Biochemist: The target is an XRE family transcriptional regulator from Alphaproteobacteria, possibly just one domain: MNFEQKEALARTRKSDPEAIRARLKAARVVVGLGQKEFAEAVQVKQTTYNSQEIKGRPSLEVIRYLHTNHRIDANFILFGDFVQLPGDIQTALFEALSSHD

The starting design is a 94-residue minibinder: SKKEERAQKIADAFEQILRALLARVMSYAKKGGTLKQIDALIKAIKKTMKAVDKQIEKNKGSKKLFGKFEALVFALEIALDLKKLLKAEEKAKQ

Folding the sequences together gives this model.
Amino acid sequence: MNFEQKEALARTRKSDPEAIRARLKAARVVVGLGQKEFAEAVQVKQTTYNSQEIKGRPSLEVIRYLHTNHRIDANFILFGDFVQLPGDIQTALFEALSSHD
Amino acid sequence: SKKEERAQKIADAFEQILRALLARVMSYAKKGGTLKQIDALIKAIKKTMKAVDKQIEKNKGSKKLFGKFEALVFALEIALDLKKLLKAEEKAKQ
């Protein structure tokens, strides 16, 4: 997958709700948790987290959890930047972005 | 087209501003910040939202500009959450 294909898949420089939702969902898949288990890990109510994911509007707690515990920083979630991420995280994220629907 | 190219250039300029604003929010969330710094940041986000809104009017609701406005609303929500956190931390130290 070339750089331009990666930018298209990560929706780089797009910060609309659909773009953020796609990246947030991919991040949760890389963490390896369903919505209920992810909400528990972040320590938010499941219904609250489910709403944030659907709306593409993650809270500060969700963004900090992903960065602190899984090395998926806010630049990926908010802007679709990926070159700053560790290589193993990049590979996992692009696999998740490619396979989900 | 010239219309799409102009809207894209404007959106790119706001993207740079948005990135700087969010980087500052996240830096304060990680390293700490003062309530004064967060209030200044919130004010800057609101000013940028007003600027984007004016450009949306000039460019007949360009989707690219609406996207930047939506991202700025999100940046504002994060900054307000951070302000609440900093207020709570300051109160807990007393």

How does it sit?

Structural biologist: Binder helix 1 lays E15, L18, R19 and L22 against target F79, with R19 also pairing with target D81. Binder M26 and A29 reach target L60, as do I78 and L82 from helix 3, where F74 and E77 meet target R57. Every structure and change in binding here is computed, not measured.

Biochemist: What happens to affinity when L82K enters the binder?

Structural biologist: Predicted affinity falls sharply. The helix 3 leucine rests on target L60, and with lysine the mutant has no reliable placement. A charge probably suits that greasy contact poorly.

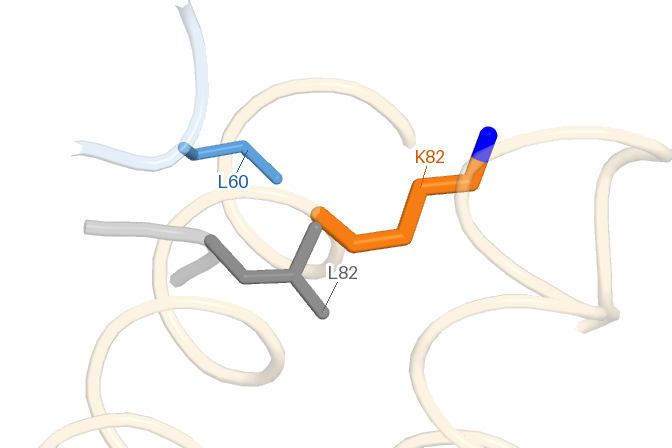
L82K beside target L60, with the old side chain gray, the new one orange and target residues blue. These views use one predicted model apiece and draw its polar contacts as dashes; the text counts only contacts that most of the models share.

Biochemist: E70L: good idea or bad for binding?

Structural biologist: Bad; modelled binding drops steeply. This helix 3 glutamate lies against target P17, and leucine leaves the docking uncertain. With target R57 nearby, the charge may matter.

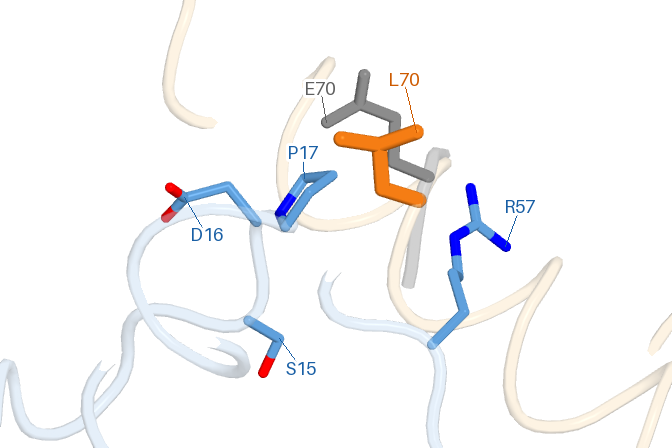
E70L laid onto the earlier pose, near target S15, D16, P17 and R57.

Biochemist: What's the binding outcome of E70T+F74W+L82Y?

Structural biologist: A large predicted reduction, with no dependable pose. Binder F74 nestles among target I20, R57, P58 and L78, where tryptophan may be too big, but the contacts with target P17 and L60 are altered too.

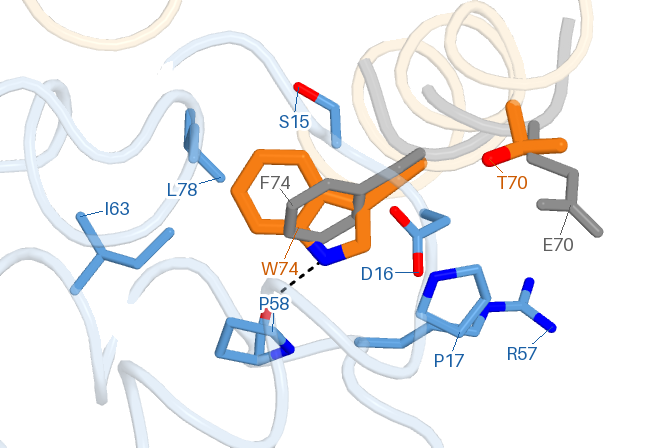
F74W and E70T with target P17, R57, P58 and L78.

Biochemist: Does R19Y+A71S+D81Y bind more strongly than the incumbent, our best so far?

Structural biologist: No, computed binding weakens greatly and the arrangement is unresolved. Tyrosine cannot keep R19's salt bridge to target D81. Binder A71 only grazes target S15, and binder D81 sits near the like-charged target E61; the swaps' effects are inseparable.

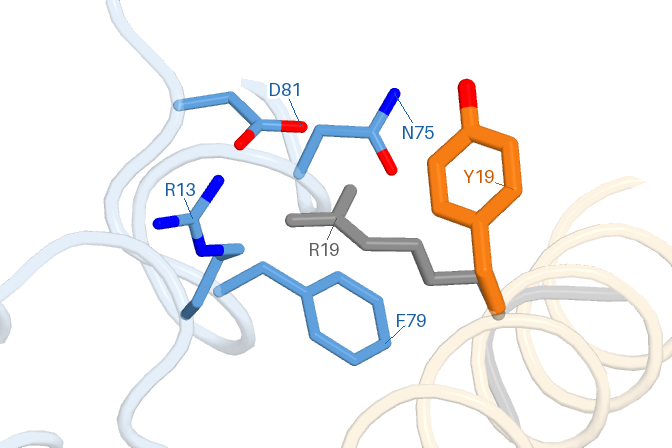
R19Y laid onto the earlier pose, near target R13, F79 and D81.

Biochemist: Tell me whether D81W improves the binder's affinity.

Structural biologist: No, predicted affinity drops heavily. Removing an acid near target E61 sounds helpful, yet no convincing complex emerges. Tryptophan's bulk may outweigh any relief.

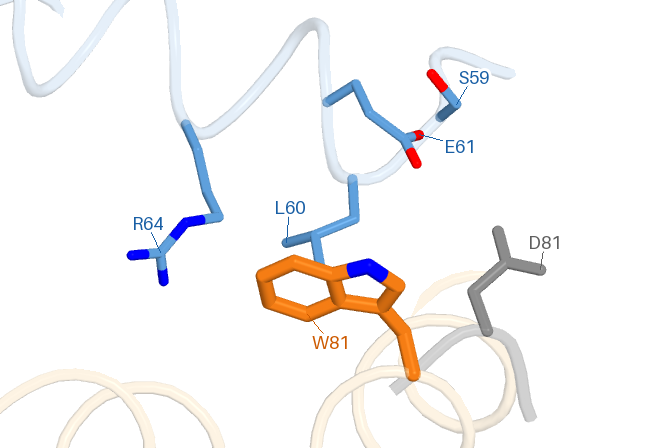
D81W with target S59, L60, E61 and R64.

Biochemist: What happens with R19Y+E70N+E77W?

Structural biologist: Expected affinity plunges, and the fit is undefined. Binder R19 and E77 pair with target D81 and R57 respectively, and aromatics can make neither salt bridge. Binder E70 loses its charge too, so the blame is unassigned.

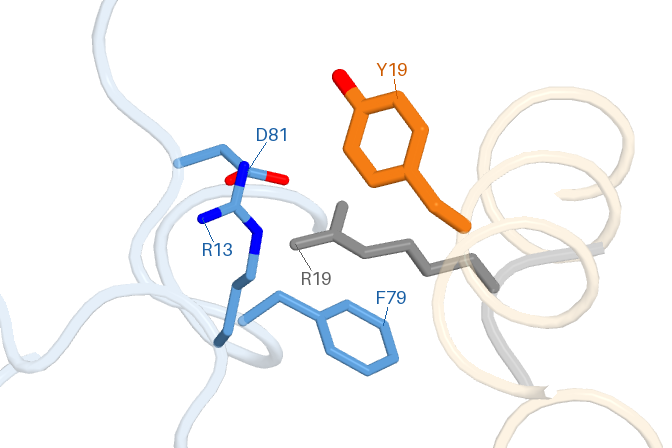
R19Y with target R13, F79 and D81.

Biochemist: M26E: good idea or bad?

Structural biologist: Bad; predicted binding drops a long way, without a settled pose. The helix 1 methionine touches target L60, I63 and A74, a nonpolar patch where shedding water would presumably cost a carboxylate dearly.

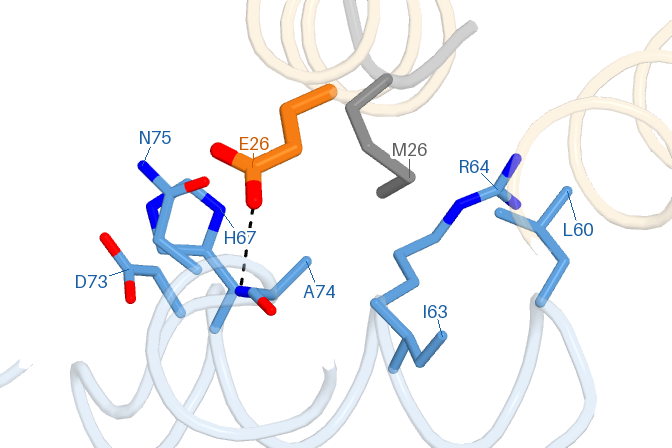
M26E with target L60, I63, H67 and A74.

Biochemist: What's the outcome of E15D+L18F+E70Q?

Structural biologist: A large computed reduction, with placement in doubt. Shortening binder E15 and enlarging L18 may spoil their fit around target F79, although neutralizing binder E70 could equally be responsible.

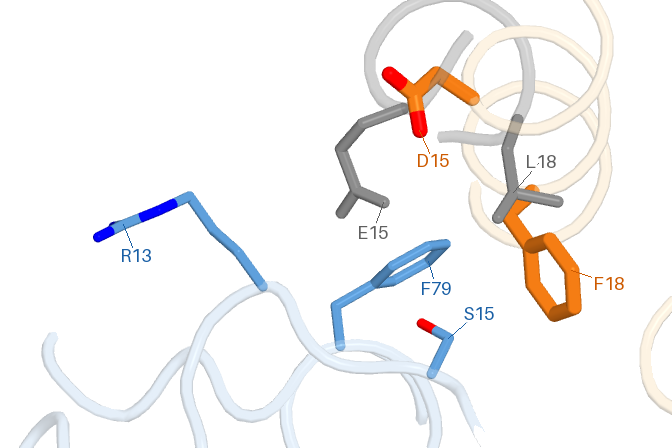
L18F and E15D with target R13, S15 and F79.

Biochemist: Does R19N+E70I+L82G beat the incumbent?

Structural biologist: No, modelled binding is far weaker, and the mutant finds no firm seat. It gives up the arginine facing target D81, the acid beside target P17 and the leucine on target L60. Any could matter.

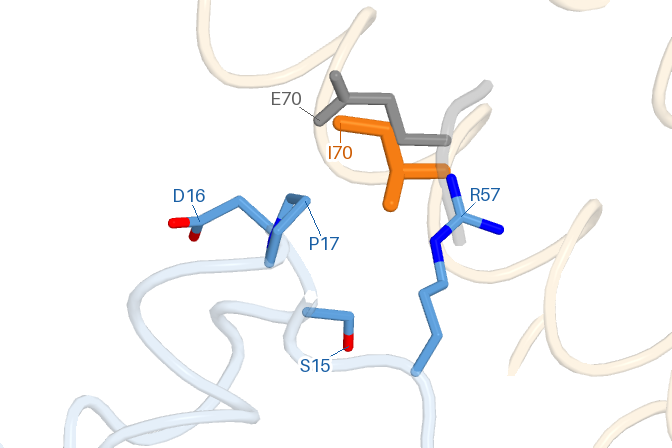
E70I laid onto the earlier pose, near target S15, D16, P17 and R57.

Biochemist: Tell me whether E15M improves affinity.

Structural biologist: No, predicted affinity drops. Binder E15 leans on target F79, and methionine might seem a natural partner for that ring, but no trustworthy pose supports the idea.

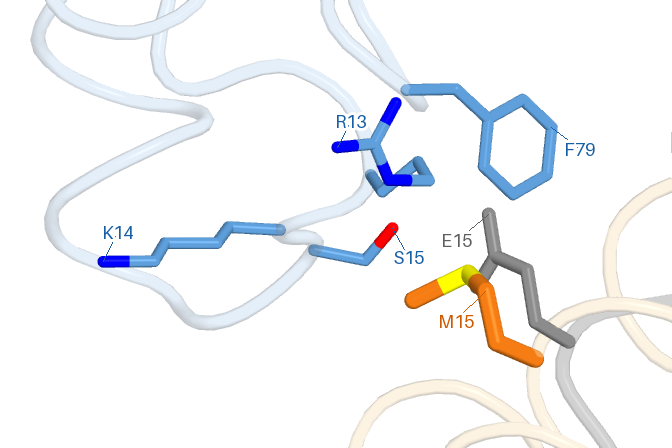
E15M with target R13, K14, S15 and F79.

Biochemist: What happens with E15L?

Structural biologist: Computed affinity falls steeply, again without a clear docking. A second hydrophobic replacement suggests that this position needs something other than grease beside target F79.

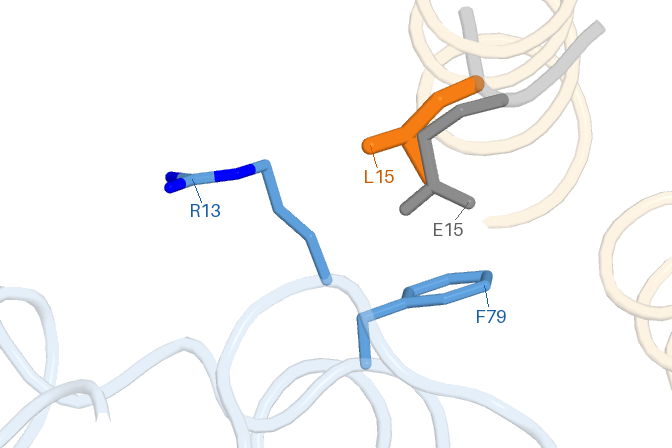
E15L with target R13 and F79.

Biochemist: L22G: good idea or bad?

Structural biologist: Bad; expected binding drops sharply, and the pose is uncertain. Binder L22 covers target L78 and F79. Glycine removes that cover and may also loosen helix 1.

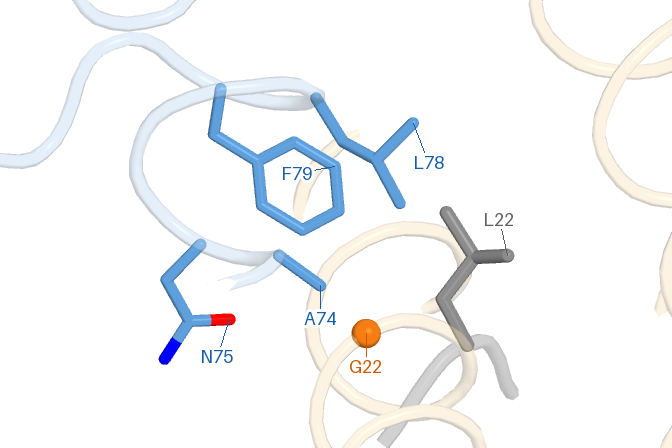
L22G with target A74, N75, L78 and F79.

Biochemist: What's the outcome of E15Q?

Structural biologist: A large predicted improvement, making this the incumbent. Glutamine lies against target R13 instead of F79, while binder L22 gains contact with target A74 and N75, although binder R19 now approaches the like-charged R13. Since methionine and leucine fare worse than glutamate, losing the charge seems insufficient; a polar, neutral group with glutamate's reach may be what fits.

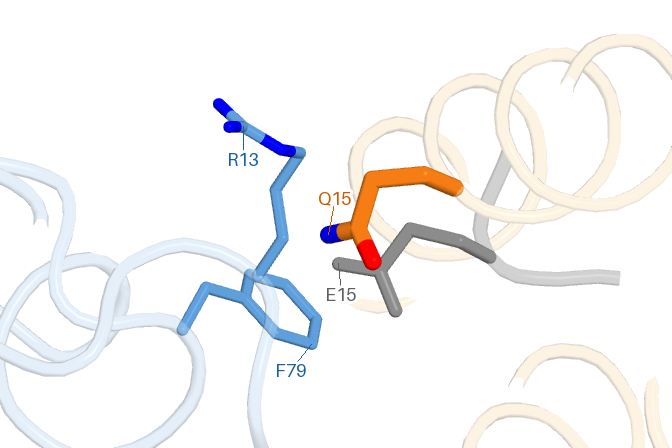
E15Q with target R13 and F79.

Biochemist: Does A29L+A71D+L85I, added to that, bring stronger binding?

Structural biologist: No; modelled binding about matches the incumbent's, so none is kept. Binder position 29 trades a backbone hydrogen bond with target R64 for packing against R64 and H67. Binder D71 pairs with target R57, while I85, like the leucine, makes only glancing contact. The pose shifts, and lost contacts, including binder L22 on target L78, may offset the gains.

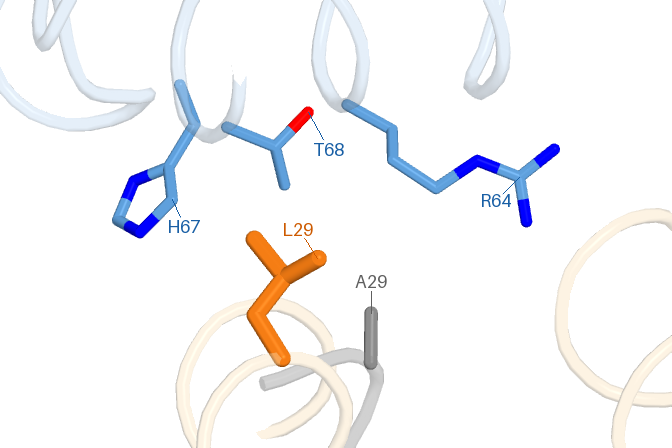
A29L with target R64, H67 and T68, the old binder laid onto the new pose.

Biochemist: Tell me whether A29L+K30E+A71D improves affinity.

Structural biologist: Yes, predicted affinity improves, and all three join Q15 in the incumbent. Binder L29 again meets target R64 and H67, and D71 bridges to target R57, where alanine merely brushed S15. Binder E30 grazes target H67, whereas lysine had no steady contact. The pose moves, parting binder R19 and K68 from target R13, and binder M26 from target I63. Against the previous mutant, this one adds E30 and retains L85, so either could explain the difference.

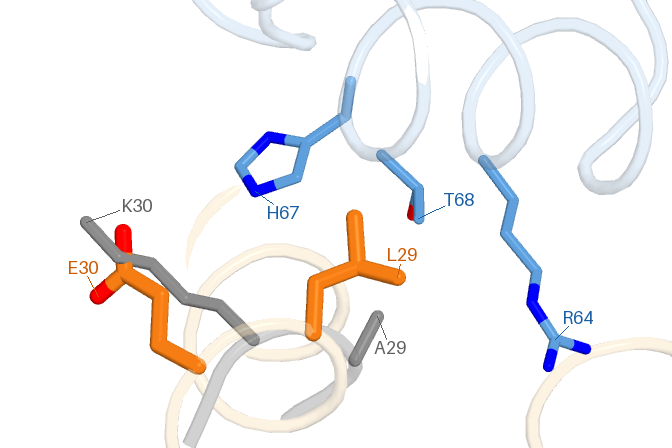
A29L and K30E with target R64, H67 and T68, the old binder laid onto the new pose.

Biochemist: What happens with M26E in this background?

Structural biologist: Computed affinity falls sharply, leaving no credible pose. The methionine now rests on target H67. Glutamate fares badly in both settings, suggesting a need for nonpolar packing here.

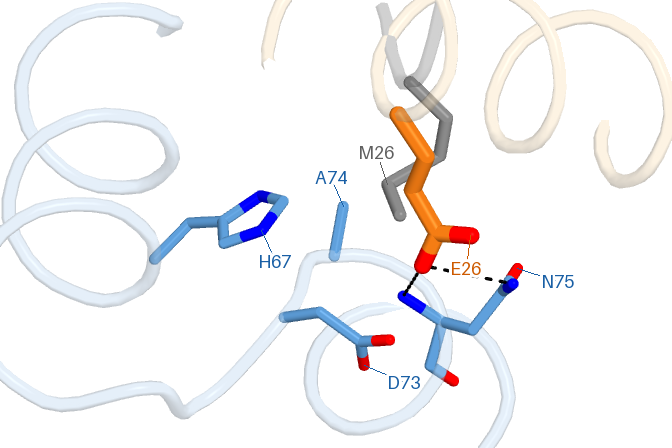
M26E with target H67, D73, A74 and N75.

Biochemist: D71L: good idea or bad?

Structural biologist: Bad; predicted binding drops greatly, and placement becomes unreliable. Leucine cannot replace the aspartate's salt bridge to target R57, which probably helps anchor helix 3.

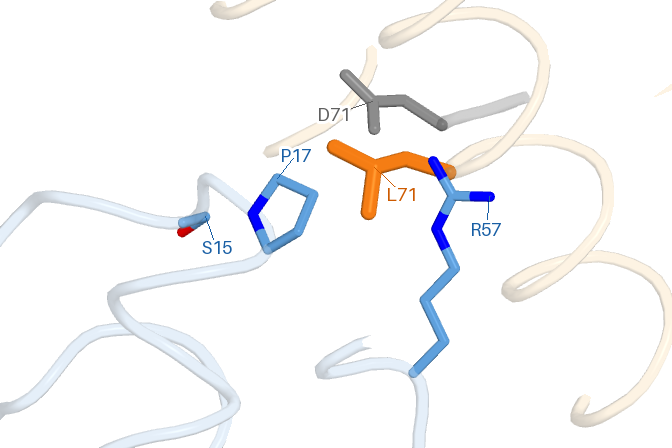
D71L laid onto the earlier pose, near target S15, P17 and R57.

Biochemist: What's the outcome of L22Y+L29H+D71N?

Structural biologist: A large modelled reduction. Binder Y22 only skims target A74 and F79, where leucine fitted closely. Binder H29 loses the grip on target R64 and H67, and the uncharged N71 merely brushes target S15, D16 and R57. All three plausibly contribute.

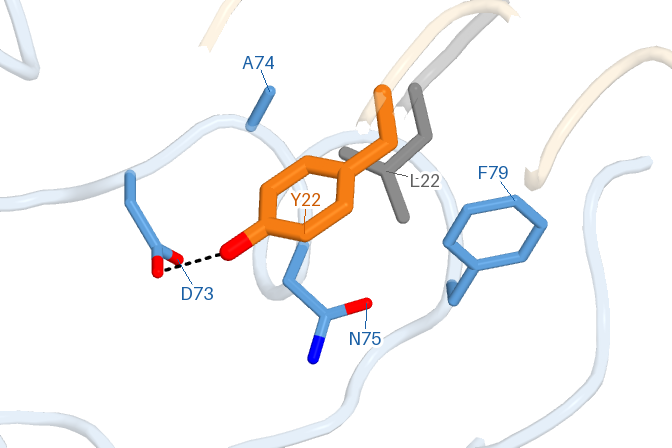
L22Y with target D73, A74, N75 and F79.

Biochemist: Does A11F+L18I+A40K beat the incumbent?

Structural biologist: No, predicted binding weakens greatly. Binder positions 11 and 40, on helices 1 and 2, make no steady target contact before or after, while I18 loses leucine's hold on target F79. The pose shifts, separating binder D71 from target R57 and binder I78 from target L60. Isoleucine's branching may fit poorly, but indirect effects of the other swaps remain possible.

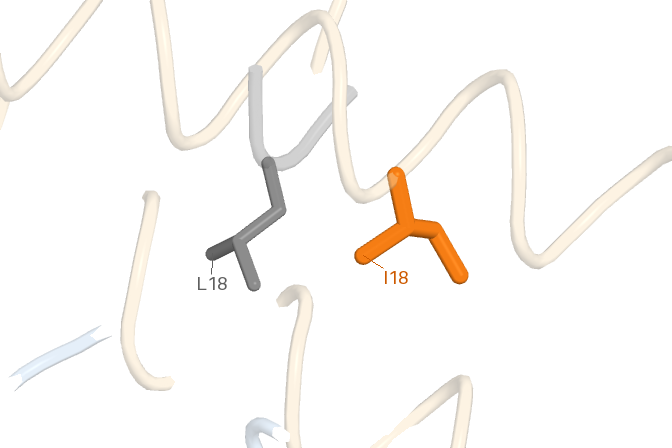
L18I, with the old binder laid onto the new pose and no target residue close enough to draw.

Biochemist: Which design comes out best overall?

Structural biologist: The one carrying E15Q+A29L+K30E+A71D, with a confidently modelled interface and far better predicted binding than the start: SKKEERAQKIADAFQQILRALLARVMSYLEKGGTLKQIDALIKAIKKTMKAVDKQIEKNKGSKKLFGKFEDLVFALEIALDLKKLLKAEEKAKQ

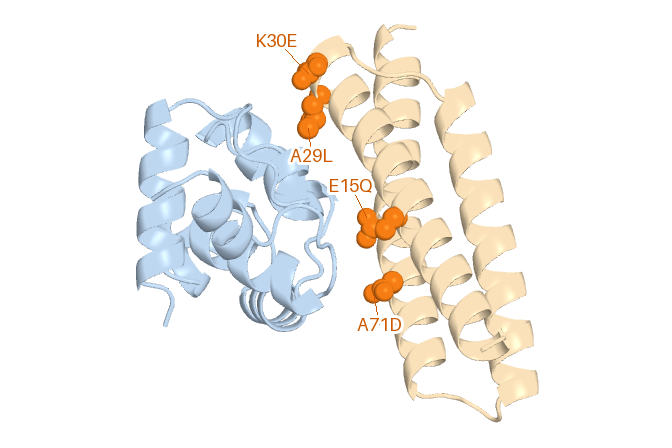
The final complex, target pale blue and binder pale orange, with side chains that differ from the start as orange spheres.

Biochemist: What does this target want from a binder?

Structural biologist: The predictions favor nonpolar packing supported by salt bridges. Binder L18 and L22 cover target F79; binder V25, I78, L82 and L85 surround target L60; binder M26 and L29 meet target H67; and binder F74 lies against target R57, P58 and L78. Acids at binder 70 and 71 pair with target R57, and binder R19 with target D81. At binder 15, glutamine gives the only gain traceable to one swap.

They disfavor new charges at binder 26 or 82, glycine at 22, tryptophan at 81, methionine or leucine at 15, and leucine replacing either acid facing target R57. Support for particular side chains at binder 18, 19, 29, 30 and 74 is less direct, since those change only alongside other swaps.